A single arginine, flanked by leucines and an aspartate on a helical stretch, stands out at this site on an integrating conjugative element protein from Enterobacterales. The binder was a nanobody, numbered here sequentially along its chain. All structures and effects below were computed, with each outcome resting on how a predicted interface was rated rather than on a measurement.

Target sequence (possibly one domain of the protein): SMGLPVETPEMTPGKVDDRALHLPGIGALYLVGDDPLSREWLTQHAARLKAMNAAGMVVNVKSDAGLQALQALAQGGLLSPASGTDLAVRLRLSHYPVLITETGLSQQVK

Starting nanobody: QVQLVESGGGLVQAEGSLRLSCLVSGDVPFIFYMGWYRQAPGKQREFVARIKPNGGTEYADSVRGRFTISKDNSKKTLYLQMGSLQPEDTAVYYCRLSSFDSYWGQGTQVTVSS

Predicted structure:
């Protein structure tokens, strides 16, 4: 496997309230796991996330099959497994799915 | 702790080419972007080029069309391909990793003779 499983103990699926941030240079970044909430969210937003050139991180995933299923939902957008621990600690972030931009974070994708 | 080590500098004639490398090692934080900066004698350090995780690139006007930034994630290396070099490109070139903090390499000297 390609560095699987990826685990981020600091984060679980759940609700994320909007919050303002100041992160110059981050671009558009989103976090998902291999849970049903993340899959539904990615299905709903994949086209928009791809249009904004958002980079995706799968922060909790156990298997290649799970990762490949998520990548299929991303409709060709960039989605790679990676630990979310640094982001979770630095941003005090406990839940995904979430979109993070230079000015804030939100579970809504405009 | 993350470490950045530049290499590939040297003496080159005008209109020549060089490729700079920046090896990233150690405990690498989340990367907002990586880039190259340069500082000529008696001048302030200036932006040259940067690359974001999504592949987006930006260049200073003075190098656009002549320099190309790229990365190889498997080798943990950032590159700067410098073409059509001019004496004005003479400087110490620094690799930068932008995260929640900024990290810099030690620099590599590029000298372009006429």
């Amino acid at each position: 496997s390609m560095g699987l499983p990826v685990e981020t103990p600091e984060m679980t699926p759940g609700k994320v309230d909007d919050r303002a941030l100041h992160l110059p240079g981050i671009g558009a970044l989103y976090l998902v796991g291999d849970d049903p909430l993340s899959r539904e969210w990615l299905t709903q937003h994949a086209a928009r996330l791809k249009a904004m050139n958002a980079a995706g991180m799968v922060v909790n995933v156990k298997s290649d099959a799970g990762l490949q299923a998520l990548q299929a939902l991303a409709q060709g957008g960039l989605l790679s497994p990676a630990s979310g621990t640094d982001l979770a600690v630095r941003l005090r972030l406990s839940h995904y799915p979430v979109l993070i931009t230079e000015t804030g974070l939100s579970q809504q994708v405009k | 702790q993350v470490q950045l080590v530049e290499s590939g500098g040297g003496l080159v004639q005008a209109e020549g080419s060089l490729r700079l490398s920046c090896l990233v090692s150690g405990d690498v934080p989340f990367i907002f972007y990586m880039g190259w900066y340069r500082q000529a004698p008696g001048k302030q350090r200036e932006f040259v080029a940067r690359i974001k995780p999504n592949g987006g690139t930006e260049y200073a006007d003075s190098v656009r069309g002549r320099f190309t930034i790229s990365k190889d994630n498997s080798k943990k290396t950032l590159y700067l391909q410098m073409g059509s070099l001019q004496p004005e490109d003479t400087a110490v070139y620094y690799c930068r990793l932008s995260s929640f903090d900024s990290y810099w390499g030690q620099g590599t000297q590029v000298t372009v003779s006429s």

In the starting model, the binder's Phe30 in CDR1 lay against target Ile26, Leu29, Met57 and Leu87. Its neighbours Phe32 and Tyr33 met a target loop at Ile26 and Gly25, respectively. Asn54 in CDR2 hydrogen-bonded to the backbone of target Asn53, and Phe100 in CDR3 rested on target Leu87, Arg90 and Leu91. Each variant was compared with the baseline, the best design up to that point.

## Variant 1: Phe100→Trp

Phe100→Trp in CDR3 was predicted to improve binding. Tryptophan kept the phenylalanine's contacts with target Leu87, Arg90 and Leu91, reached Leu23 as well, and hydrogen-bonded to Asp86. An indole offers a broader nonpolar face plus an NH donor, which plausibly suits a patch of leucines edged by charges. The pose also shifted, so the gain may not have been purely local. Trp100 joined the baseline.

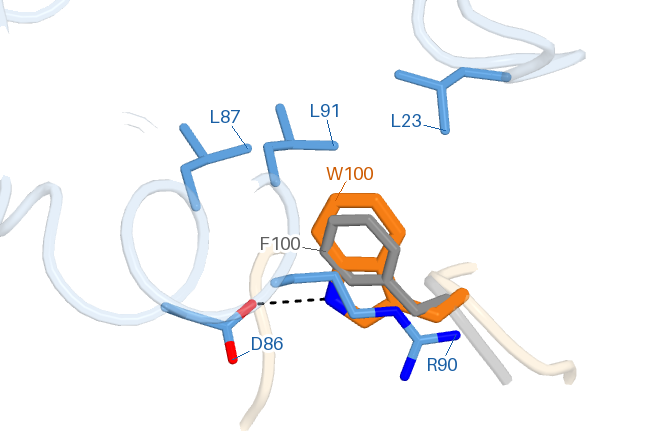
Phe100→Trp with target Leu23, Asp86, Leu87, Arg90 and Leu91, showing the old side chain in gray, the new one in orange and the target's residues in blue. Here and below, any dashes link polar atoms that lie close in one sampled model; a bond that most other predictions lack is treated as absent in the text.

## Variant 2: Asn54→Asp

With Asn54→Asp in CDR2, predicted affinity fell sharply. In the shifted pose, the asparagine only grazed target Asn53, Ala55 and Leu78, yet the variant could not be placed reliably. Aspartate is similar in shape but trades a hydrogen-bond donor for a negative charge, which may be costly beside uncharged residues.

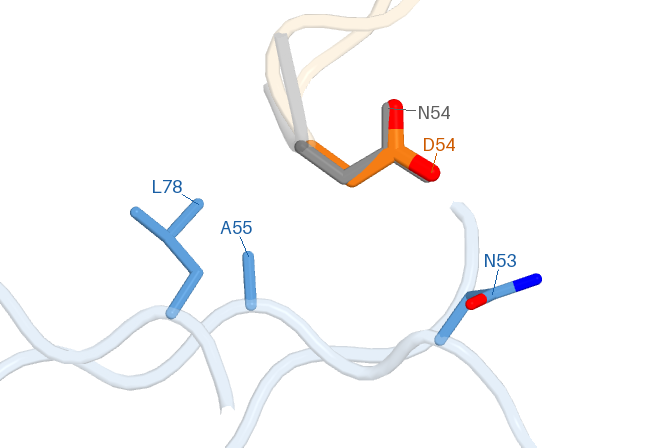
Asn54→Asp laid onto the baseline pose, with target Asn53, Ala55 and Leu78.

## Variant 3: Phe32→Tyr

Phe32→Tyr in CDR1 was predicted to destabilize the complex severely. The phenylalanine had sat against target Gly25 and Ile26, and with tyrosine no dependable binding mode emerged. The only addition was a hydroxyl, which suggests that the ring's tip had little room or no polar partner.

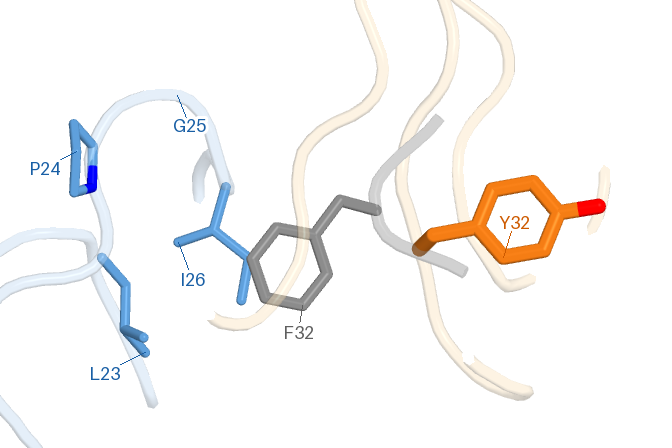
Phe32→Tyr with the target loop from Leu23 to Ile26.

## Variant 4: Asn54→Leu

Predicted binding was greatly reduced by Asn54→Leu. The light contacts with target Asn53, Ala55 and Leu78 gave way to an uncertain pose. Since both a charged and a nonpolar replacement fared badly, the neutral amide may matter, perhaps for the shape of CDR2. Such slight contacts did not explain the size of the loss.

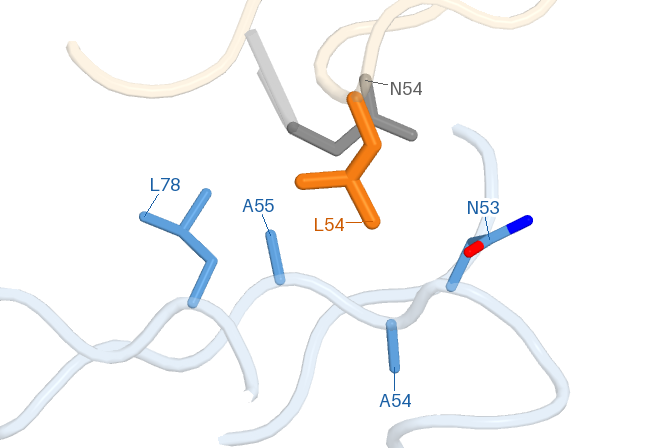
Asn54→Leu with target Asn53, Ala54, Ala55 and Leu78.

## Variant 5: Phe32→Leu

Phe32→Leu brought a large decrease in predicted affinity. Where the ring had covered target Gly25 and Ile26, the leucine variant had no trustworthy placement. Hydrophobicity alone was apparently insufficient, and a flat ring may fit against this loop better than a shorter, branched side chain.

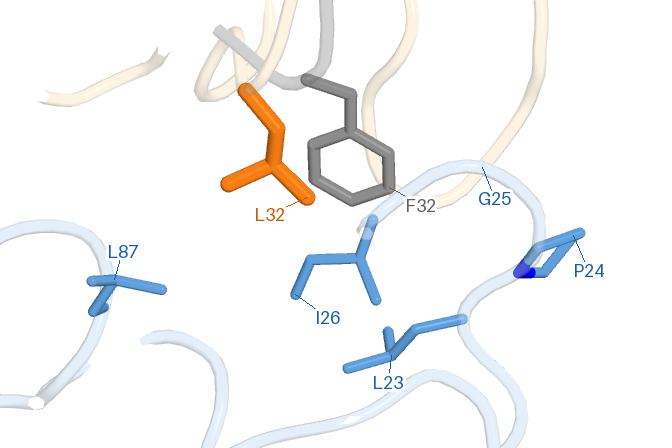
Phe32→Leu with target Leu23, Pro24, Gly25, Ile26 and Leu87.

## Variant 6: Phe30→Leu

Phe30→Leu in CDR1 was predicted to impair binding heavily. The phenylalanine had bridged target Ile26, Leu29, Met57 and Leu87, while its backbone hydrogen-bonded to Asp86. With leucine the pose became unreliable, probably because the smaller side chain could not fill a hydrophobic pocket assembled from loop, strand and helix.

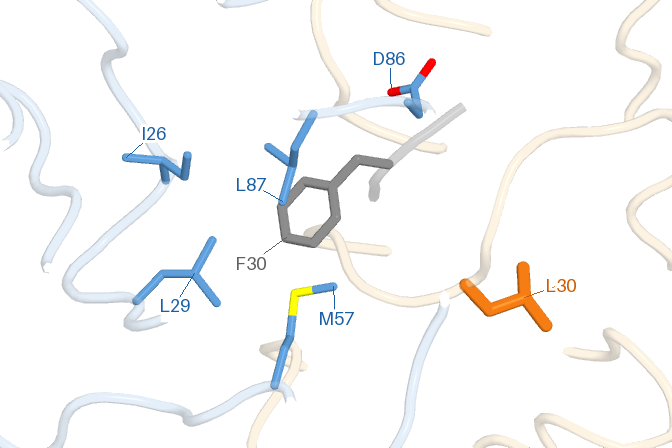
Phe30→Leu laid onto the baseline pose, with target Ile26, Leu29, Met57, Asp86 and Leu87.

## Variant 7: Phe32→Arg

Predicted affinity dropped steeply with Phe32→Arg. The ring's contact with target Gly25 and Ile26 was not replaced by any well-defined arrangement. Arginine has a flat end group, but it is charged and flexible, a likely mismatch for this nonpolar surface.

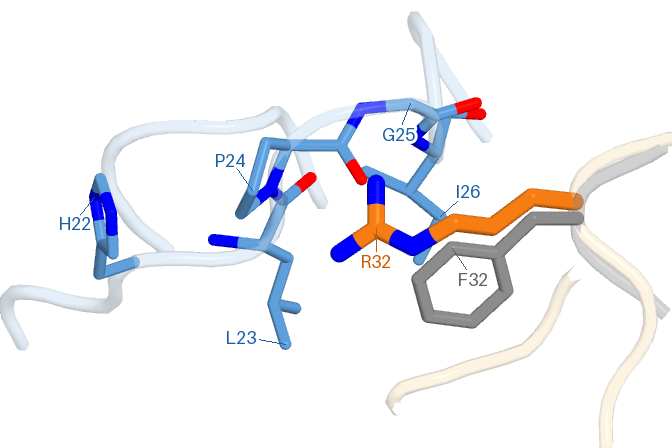
Phe32→Arg laid onto the baseline pose, with the target loop from His22 to Ile26.

## Variant 8: Ser98→Arg

With Ser98→Arg in CDR3, predicted affinity increased. Serine had made no consistent contact with the target, whereas arginine hydrogen-bonded to the backbone of target Pro24. A long donor side chain can reach a carbonyl that serine cannot, so the benefit probably came from a new bond at a previously idle position. Arg98 was carried forward alongside Trp100.

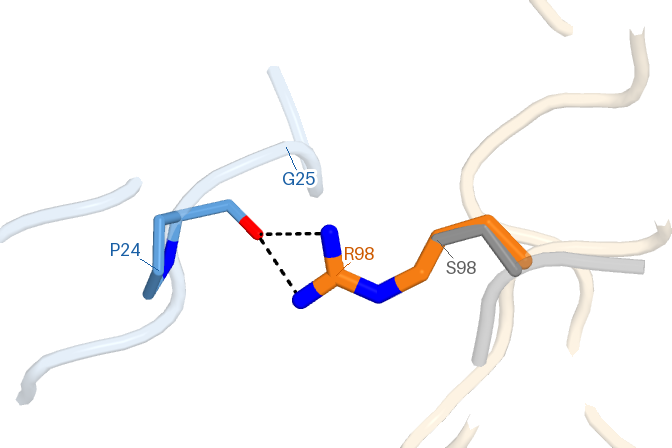
Ser98→Arg with target Pro24 and Gly25.

## Variant 9: Phe30→Ile

Phe30→Ile reduced predicted binding. Isoleucine still touched target Leu87, but lost Ile26, Leu29, Met57 and the backbone hydrogen bond to Asp86. The binder's Trp100 gained contact with Asp86, evidently too little to compensate. As with leucine, the aliphatic side chain seemed too short to span the pocket.

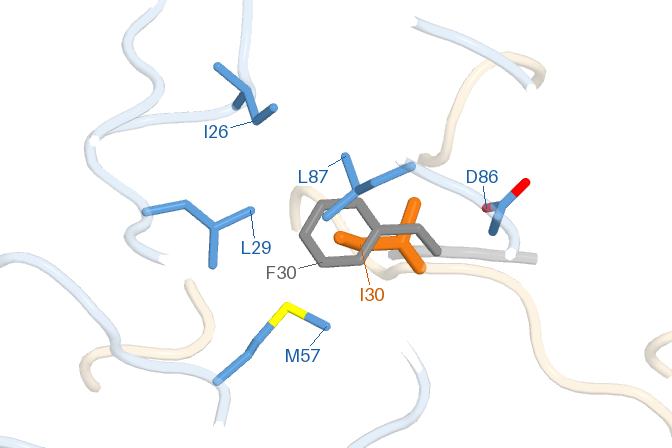
Phe30→Ile with target Ile26, Leu29, Met57, Asp86 and Leu87.

## Variant 10: Tyr33→Leu

For Tyr33→Leu in CDR1, predicted affinity fell a long way. Leucine touched target Gly25 just as tyrosine had, and the binder's Asn54 even gained contact with target Ala55, so the contacts did not account for the result. The aromatic ring may cover the glycine better or support the nanobody's own loops.

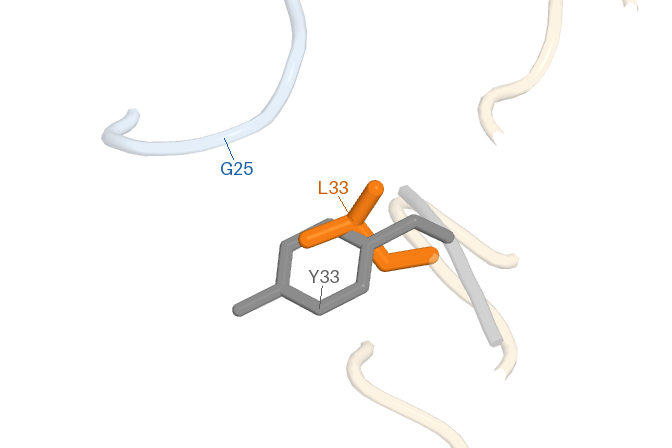
Tyr33→Leu with target Gly25.

## Variant 11: Trp100→Glu

Trp100→Glu was predicted to destabilize the complex greatly. Tryptophan had engaged target Leu23, Leu87, Arg90 and Leu91 and hydrogen-bonded to Asp86, while the glutamate variant settled into no credible pose. Pairing with Arg90 might look attractive, but the mutation removed a large nonpolar surface and would put a carboxylate among leucines, close to Asp86.

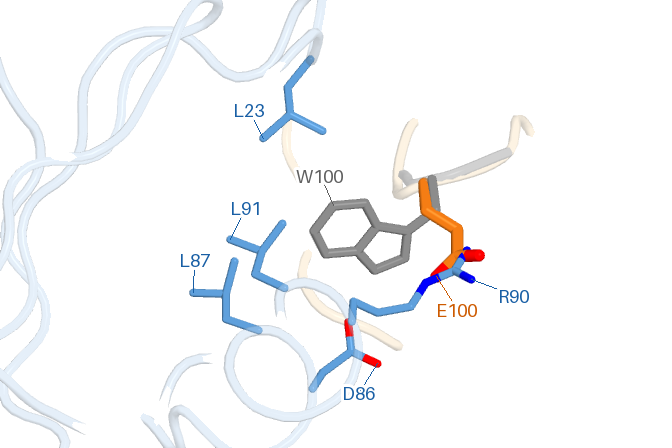
Trp100→Glu laid onto the baseline pose, with target Leu23, Asp86, Leu87, Arg90 and Leu91.

## Variant 12: Phe30→Trp

Predicted binding was much reduced with Phe30→Trp. Phenylalanine had fitted among target Ile26, Leu29, Met57 and Leu87, but the larger ring left the nanobody's position uncertain. Together with the leucine and isoleucine results, this suggested a pocket of fairly strict size and shape, which an indole would overfill.

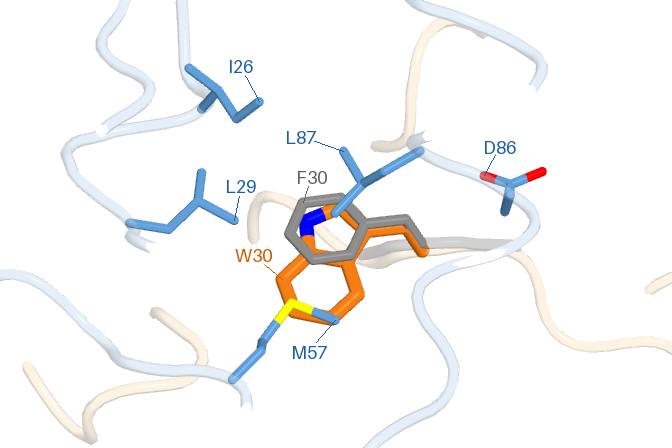
Phe30→Trp laid onto the baseline pose, with target Ile26, Leu29, Met57, Asp86 and Leu87.

## Variant 13: Tyr33→Arg

Tyr33→Arg was predicted to impair binding substantially. Tyrosine had lain over target Gly25, and arginine yielded no reliable model of the complex. Neither an aliphatic nor a charged side chain had stood in for the ring, which hinted at a need for aromatic shape, although the glycine contact alone could not establish that.

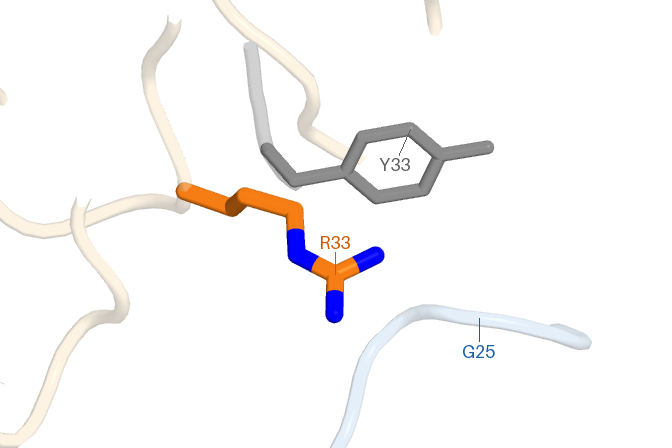
Tyr33→Arg with target Gly25.

## Variant 14: Pro29→Glu

Predicted affinity rose with Pro29→Glu in CDR1. Proline had only brushed target Asp86, whereas glutamate formed a salt bridge with target Arg90. Unlike position 100, this position could meet the arginine without giving up a hydrophobic anchor.

The surroundings rearranged too. The binder's Phe32 left target Gly25 and gained Leu29 and Leu87, while its Phe30 lost Ile26 and the backbone bond to Asp86. Lys52 in CDR2 gained a hydrogen bond to the backbone of target Asn53. Removing proline may have freed CDR1 to reseat, so the salt bridge was not necessarily the whole reason. Glu29 entered the baseline.

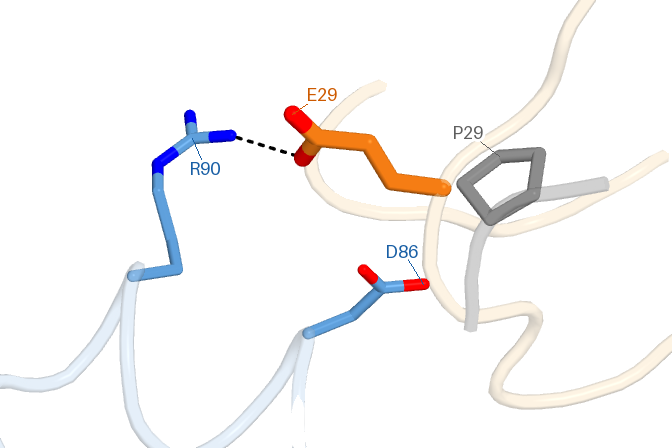
Pro29→Glu with target Asp86 and Arg90.

## Variant 15: Phe30→Arg

Phe30→Arg led to a large fall in predicted affinity. In the new baseline the ring sat against target Leu29, Met57 and Leu87, and with arginine the docking became doubtful. Burying a charge among those side chains would be expensive, even with target Asp86 nearby.

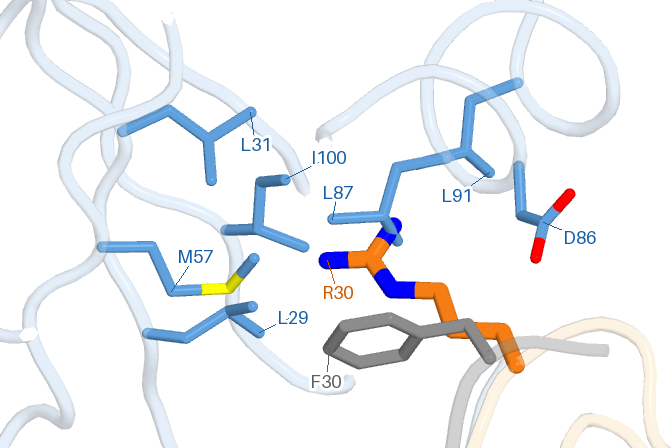
Phe30→Arg laid onto the baseline pose, with target Leu29, Leu31, Met57, Asp86, Leu87, Leu91 and Ile100.

## Variant 16: Phe32→Tyr

On this baseline, Phe32→Tyr was again predicted to impair binding severely. The phenylalanine now contacted target Ile26, Leu29 and Leu87, and tyrosine gave no convincing pose. These greasy neighbours would offer a hydroxyl little in return for the water it shed.

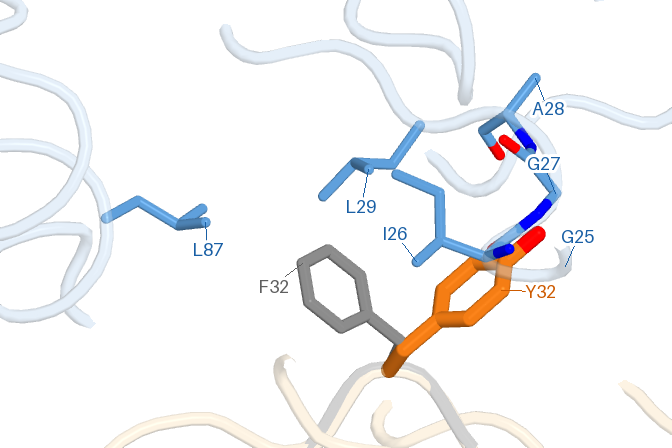
Phe32→Tyr laid onto the baseline pose, with target Gly25 to Leu29 and Leu87.

## Variant 17: Phe32→Leu

Predicted affinity decreased sharply when Phe32→Leu was made on the same baseline. The ring had linked target Ile26, Leu29 and Leu87, whereas the leucine variant could not be positioned with confidence. In both arrangements of CDR1, this position appeared to need phenylalanine's reach and flatness as well as its nonpolar character.

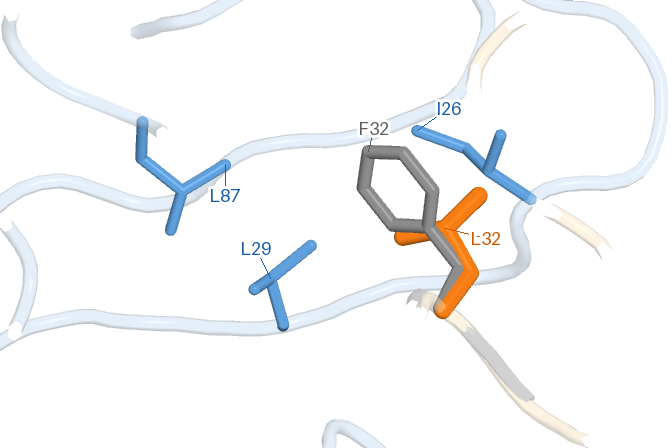
Phe32→Leu laid onto the baseline pose, with target Ile26, Leu29 and Leu87.

## The resulting design

The best design overall was variant 14, combining Pro29→Glu + Ser98→Arg + Phe100→Trp. Its predicted binding was far better than that of the start, though the modelled interface was only moderately confident.

Final nanobody: QVQLVESGGGLVQAEGSLRLSCLVSGDVEFIFYMGWYRQAPGKQREFVARIKPNGGTEYADSVRGRFTISKDNSKKTLYLQMGSLQPEDTAVYYCRLRSWDSYWGQGTQVTVSS

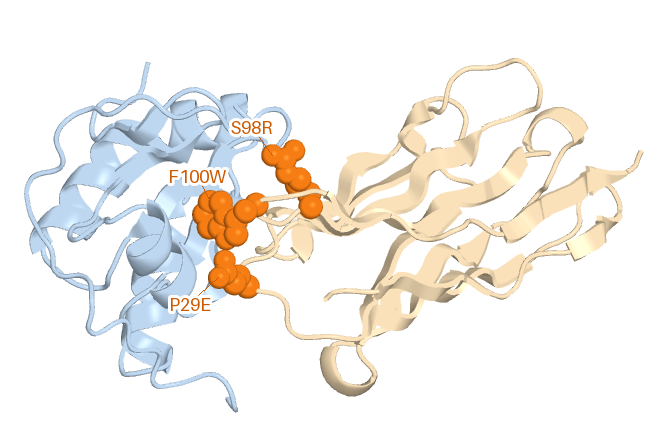
The final complex, with the target in pale blue, the binder in pale orange and the side chains that differ from the start as orange spheres.

The predictions favored an aromatic core gathered around target Leu87. Binder Phe30 also met target Leu29 and Met57, and binder Phe32 met target Ile26 and Leu29, with phenylalanine preferred to every alternative tried at both positions. Binder position 100 favored the broader tryptophan, spread over target Leu23, Leu87, Arg90 and Leu91, although its hydrogen bond to Asp86 did not persist in the final model.

Around that core, the predictions favored polar side chains with specific partners: glutamate at binder position 29 for target Arg90, and arginine at 98 for the backbone of target Pro24. Asn54 in CDR2 ended up against target Ala55 and Leu78, hydrogen-bonding to Leu78 and Ser80. The binder's Lys52 and Glu58 bonded to target Asn53, but neither was varied.

The changes to avoid, by these predictions, were charges at the aromatic positions, smaller aliphatic side chains at 30 or 32, a larger ring at 30 and a hydroxyl at 32. Tyr33 and Asn54 were also best left in place, even though their contacts did little to explain why.